Side-chain swaps in a minibinder against a FERM domain-containing protein

The target is a FERM domain-containing protein from Bacillota, possibly a single domain of it.

Target sequence: MKVYEMSFRDMDQKMVEIHGMKMVKLLEKMGLKLDNLYGALMYGYIDHNAGFIFEIVALETKKRNIEYRIVPIGVSCKIPRFDVQEMDIQILDNVNVELFQDKIDMVEKATEVSKELEELRLYKELDPSRHLEYPDDIMVYFLDEGKDVEACWVRLEGIQDGKMYGTVLTALHQNFGVKEKDTIYFGMTEMEDHKLACVWVKEDE

Starting binder sequence: MSIEEEILERIRKKAYWRPFAPSVEEYYEAVMKLLEQLRKRGIEELPYENEDYELILDPDGDIILRPKNRR

This is the structural model for those sequences.
Amino acid sequence: MKVYEMSFRDMDQKMVEIHGMKMVKLLEKMGLKLDNLYGALMYGYIDHNAGFIFEIVALETKKRNIEYRIVPIGVSCKIPRFDVQEMDIQILDNVNVELFQDKIDMVEKATEVSKELEELRLYKELDPSRHLEYPDDIMVYFLDEGKDVEACWVRLEGIQDGKMYGTVLTALHQNFGVKEKDTIYFGMTEMEDHKLACVWVKEDE
Amino acid sequence: MSIEEEILERIRKKAYWRPFAPSVEEYYEAVMKLLEQLRKRGIEELPYENEDYELILDPDGDIILRPKNRR
Repeated sequence: MKVYEMSFRDMDQKMVEIHGMKMVKLLEKMGLKLDNLYGALMYGYIDHNAGFIFEIVALETKKRNIEYRIVPIGVSCKIPRFDVQEMDIQILDNVNVELFQDKIDMVEKATEVSKELEELRLYKELDPSRHLEYPDDIMVYFLDEGKDVEACWVRLEGIQDGKMYGTVLTALHQNFGVKEKDTIYFGMTEMEDHKLACVWVKEDE
Repeated sequence: MSIEEEILERIRKKAYWRPFAPSVEEYYEAVMKLLEQLRKRGIEELPYENEDYELILDPDGDIILRPKNRR
């Protein structure tokens, strides 16, 4: 199964493997040149600002059998999902993570978010609006009477009083009274095709 | 020679981690942290072996995990 076919949830907080020639070439381009390099054992996680990331916990080498060259604690090698989208990935469900737990704990502490945002990550109705590489980025449609509809990416930060809120990531073309880096509050609505969309509506003064 | 001294000497000979640990001292510190975590789990000497895996110190100074075949 290719990485681009996976839900971020299937890979989040999971030990995974990617190996083969495409992966070897990527690792070598990063400067990781080893005899018999075969792939990487990694930990998948969401970084709120950097998107979906794989932390390398071991390099795989294979002469006859696979060996795992453990990445020392304090050395960080990261691969964004974007760089491996076309590669085959294997999710490891029953692997003993004991030897890698300290690196996993460091990653989880460094990427900790509010419980509200954790819950929003589980909310599958948002998925049609999510960025493939940035699970916390939502496509939000801006509605103002008399203007054309515009959309941009909004980085989801939480929920308050039943409304989601986030940070506008790009400038809009029309004057909605909303600028890049502004915080906005938005909701979901059902479209004519019964698909859900995230919508911001200009309020009257 | 202690395992720590042996690791430092081996690390000085290799360079492939340089893009991620720009000095011998930084890489050595990272390896020492890994050894400390192994000691907390009762793994005080290399090579180490249990029914699931073997840990060895490679000639390049890395700690290598070799899984064992399962029945």

All structures and binding effects described here are computed rather than measured.

Step 1. The short version for R41→E: likely worse binding. From the binder's second helix, R41 forms a salt bridge with target D102 and a hydrogen bond to the backbone of target E98. Glutamate loses both and brings a negative charge close to E98, which probably suits this acidic patch poorly. The starting design remains the running best.

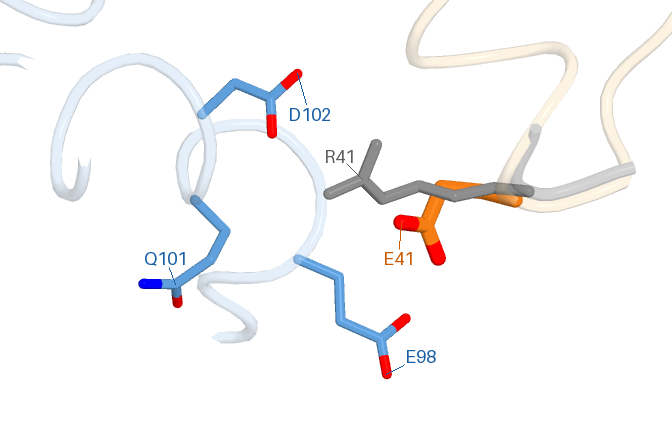
R41→E near target E98, Q101 and D102, with the old side chain gray, the new one orange and target residues blue. These views use one predicted model apiece and draw its polar contacts as dashes; a bond that most other predictions lack is treated as absent in the text.

Step 2. P19→F in the binder is predicted to strengthen binding. The loop proline rests against target G31, whereas phenylalanine reaches target M30, L32 and C77. Covering these nonpolar side chains plausibly outweighs the contacts lost elsewhere, such as that between binder F20 and target L32. The swap is carried forward.

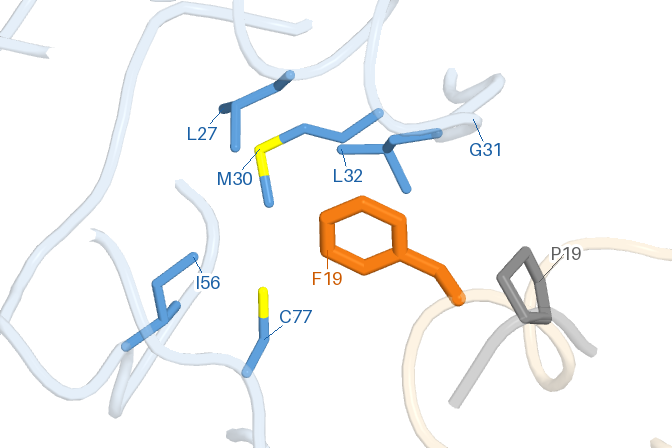
P19→F beside target M30, G31, L32 and C77.

Step 3. The change is L34→K + R41→M, and the computed verdict is roughly neutral for binding. In the second helix, methionine gives up the salt bridge to target D102. Lysine leaves target I70 but forms its own bridge to D102 and a hydrogen bond to the backbone of target L99. One swap may compensate for the other, and neither is kept.

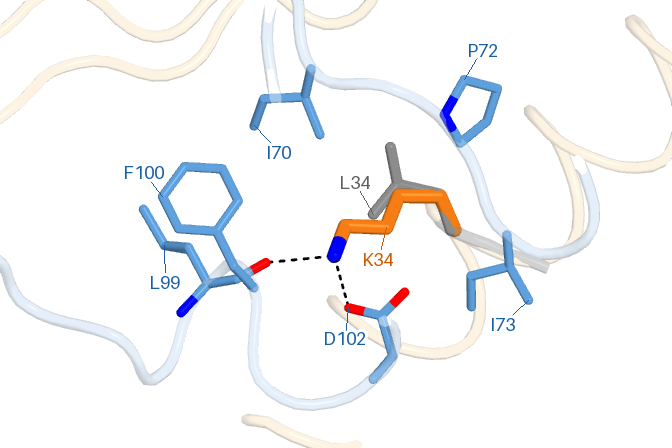
L34→K among target I70, P72, I73, L99 and D102.

Step 4. In short, Y16→M + Y53→R likely worsens binding. In the binder loop, methionine retains target L34 but trades target L32 and L59 for R69. In the second strand, arginine loses the tyrosine's packing against target L99 and finds no stable partner. Either loss of aromatic surface could be responsible, and the running best stands.

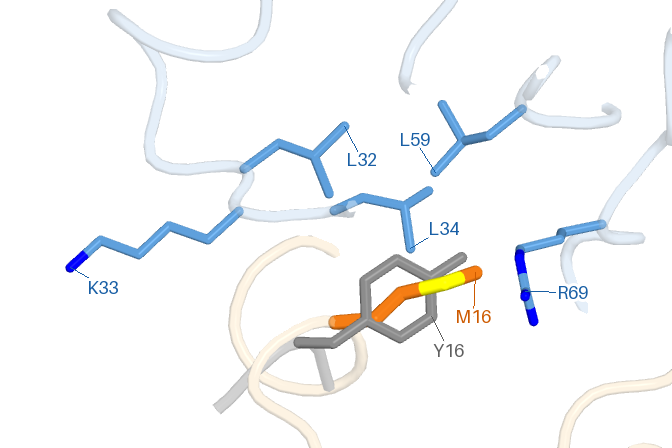
Y16→M near target L32, L34, L59 and R69.

Step 5. Y16→F + F19→L in the binder loop is expected to weaken binding greatly. F16 keeps the tyrosine's partners and adds target R69, but L19 lets go of target M30, L32 and C77. Binder F20 also leaves target L59, V71 and V75, while binder W17 moves into contact. The loop seems to repack unfavorably, and both swaps are dropped.

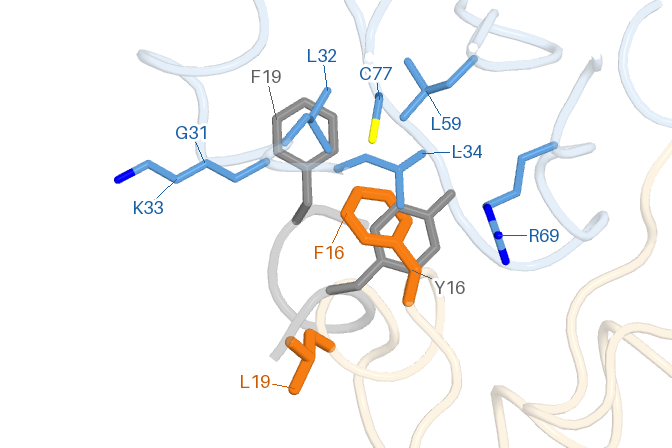
Y16→F + F19→L with target L32, L34, L59, R69 and C77.

Step 6. For Y27→A + A30→E, the predicted verdict is strongly destabilizing for binding. Both sit in the second helix. A27 no longer reaches target P72, while E30 exchanges packing on target P72 and V75, and a backbone hydrogen bond with target I73, for contact with target G74. Together they appear to spoil the helix's close fit to this uncharged loop, and are discarded.

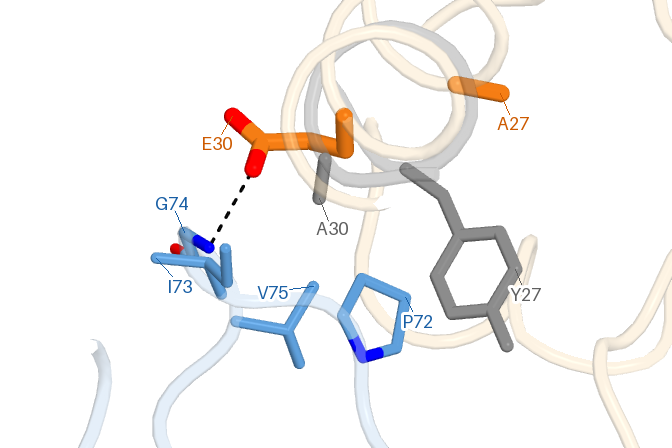
Y27→A + A30→E against target P72, I73, G74 and V75.

Step 7. The short version for I43→L: likely much worse binding. Neither side chain makes lasting contact with the target from this binder loop. Elsewhere, binder F19 gains target I56 and binder L65 loses target I70, but these shifts do not explain so large an effect. Isoleucine stays.

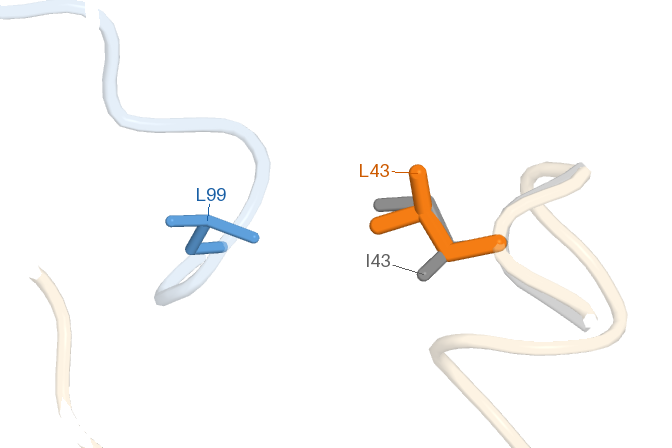
I43→L shown with target L99.

Step 8. F20→I + I64→D in the binder is predicted to weaken binding severely. In the running best, loop residue F20 lies against target L59, V71, V75 and C77, and third-strand I64 against target E67 and R69. The variant cannot be placed reliably on the target, so its contacts are unknown and lost nonpolar packing is only a possible cause. Neither swap survives.

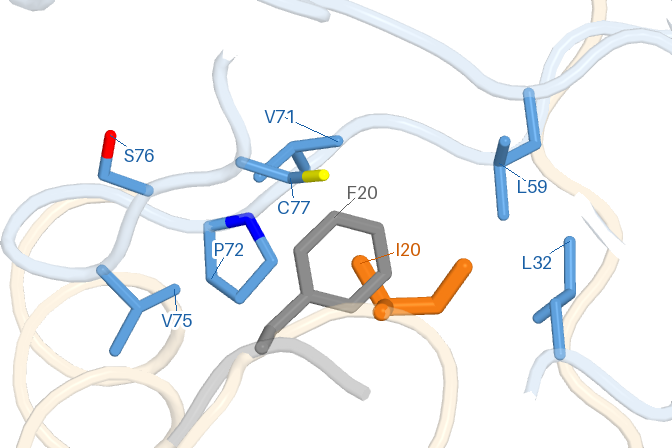
F20→I near target L59, V71, V75 and C77, with the variant laid onto the earlier design's pose.

Step 9. The change is D58→Q, and the modelled verdict is about neutral for binding. The second-strand aspartate forms a salt bridge with target R69, which glutamine only grazes. The bridge may be dispensable because binder D62 also pairs with that arginine, although new contacts by binder F19 and F20 could mask a cost. The running best is unchanged.

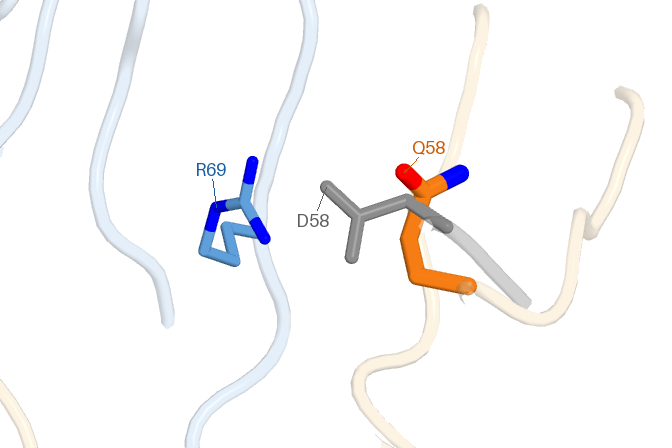
D58→Q beside target R69.

Step 10. In brief, R66→Y likely worsens binding. At this third-strand position, tyrosine still lies against target E67 but cannot reproduce the arginine's salt bridge. Since no other contact changes, the charge pairing is probably what matters, and R66 is retained.

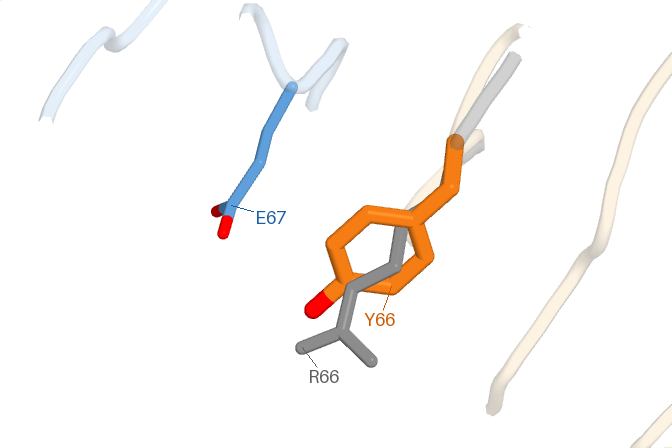
R66→Y beside target E67.

Step 11. Y27→F + D62→E in the binder is expected to weaken binding. The helix residue F27 still meets target P72, and third-strand E62 preserves the salt bridge to target R69 while adding packing against it. The contacts offer no explanation for the decline, and these conservative swaps are set aside.

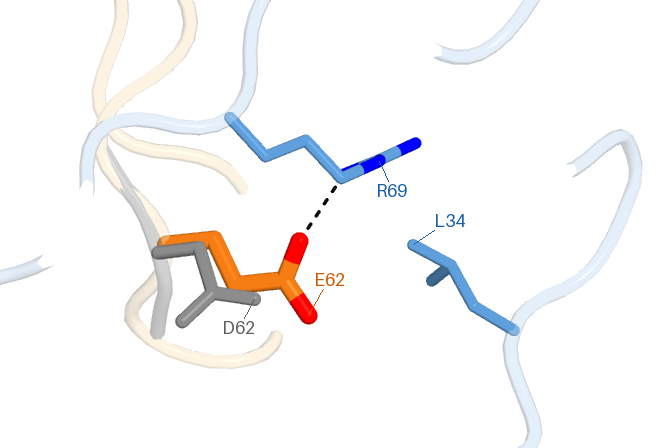
D62→E near target L34 and R69.

Step 12. For F20→I + D62→W, the computed verdict is destabilizing for binding. Of the phenylalanine's partners, I20 keeps only target V75, and neighboring F19 loses target M30 and C77. W62 replaces a salt bridge with packing against target L34, L59, R69 and I70. The added surface apparently fails to offset these losses, though the two effects cannot be separated. The running best holds.

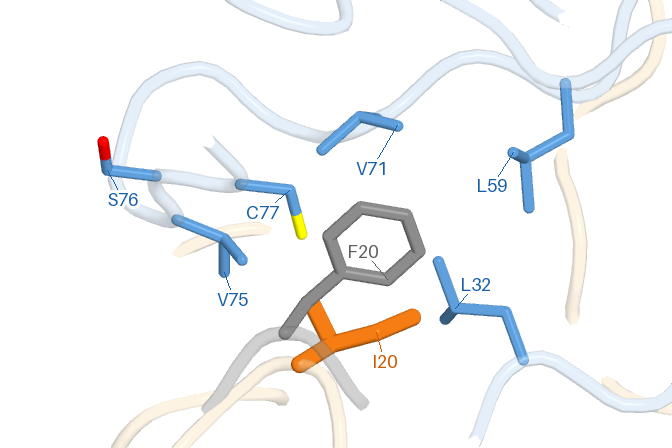
F20→I among target L59, V71, V75 and C77.

Step 13. The short version for F19→P + Q37→S: likely better binding. In the second helix, glutamine's packing against target I73 and D102 gives way to a hydrogen bond from serine to D102. The restored proline only brushes target M30, but binder W17 gains target L32 and L59, and binder F20 regains L32. The short hydroxyl side chain may suit the aspartate, while neighboring rings take over the phenylalanine's role. Both swaps are carried forward.

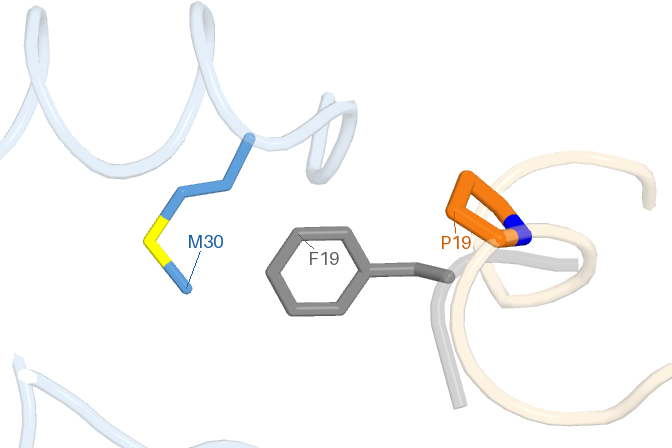
F19→P near target M30, with the old binder laid onto the new pose.

Step 14. L38→F + E45→D in the binder is predicted to weaken binding sharply. In the second helix, phenylalanine presses against target L99, which leucine scarcely reaches, while loop position 45 has no stable contact in either form. Binder L65 loses target I70, so the larger ring might disturb nearby packing, but the cause is uncertain. The pair is rejected.

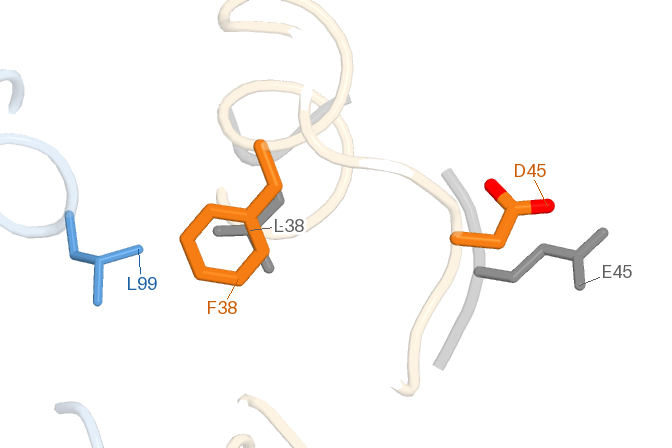
L38→F + E45→D shown with target L99.

Step 15. The change is Y16→F + L34→Q, and the modelled verdict is destabilizing for binding. F16 gains target L32 and L59 but loses the hydrogen bond to target R69. Binder Q34 abandons the leucine's contacts with target I70, P72 and I73, and binder A30 also loses P72. A polar amide may serve this nonpolar patch poorly, though either swap could contribute. Neither is adopted.

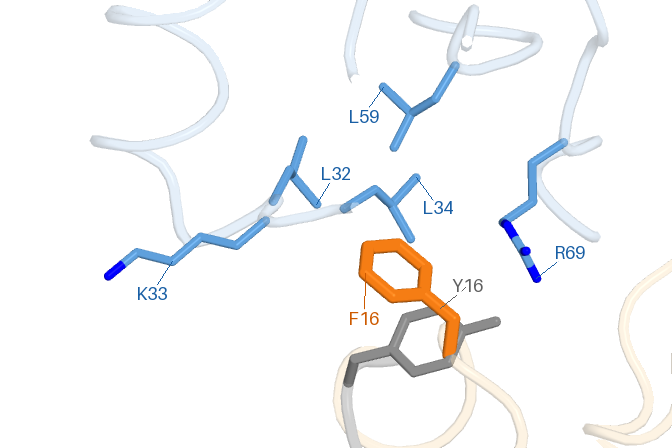
Y16→F near target L32, L34, L59 and R69, with the old binder laid onto the new pose.

The overall best is the design from step 13: MSIEEEILERIRKKAYWRPFAPSVEEYYEAVMKLLESLRKRGIEELPYENEDYELILDPDGDIILRPKNRR

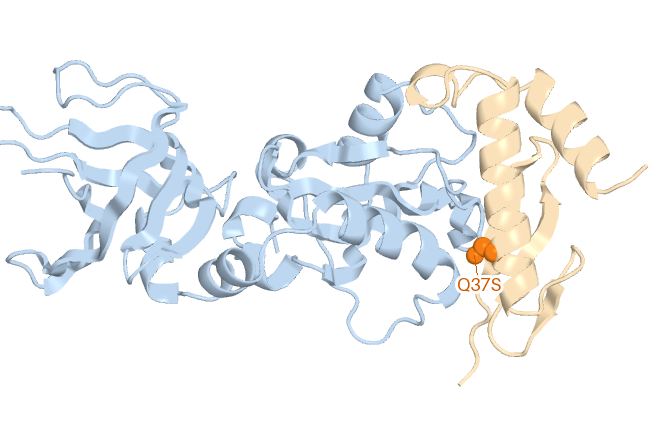
The final complex, with the target pale blue, the binder pale orange and the side chain that differs from the start as orange spheres.

Because position 19 returns to proline, this design differs from the start only by Q37→S. That swap therefore accounts for its far better predicted binding, in a confidently modelled interface.

The predictions favor a binder whose third strand pairs, through the backbones of I63 and L65, with target I70 and Y68, flanked by nonpolar packing. Aromatic binder residues W17 and F20 cover the patch around target L32 and C77, while Y16 hydrogen-bonds to target R69. Binder Y27, the small A30 and the aliphatic L34 fit around target P72, and binder Y53, L55 and L65 meet target L99.

Among polar contacts, they favor serine at binder position 37 and arginine at 41 facing target D102, arginine at 66 facing target E67, and aspartate near target R69, where binder D58 appears replaceable. They disfavor an acid at binder position 41, tyrosine at 66 and leucine at 43. On the weaker evidence of paired swaps, they also argue against removing the rings at 20 and 27 or adding bulk at 30 and 38.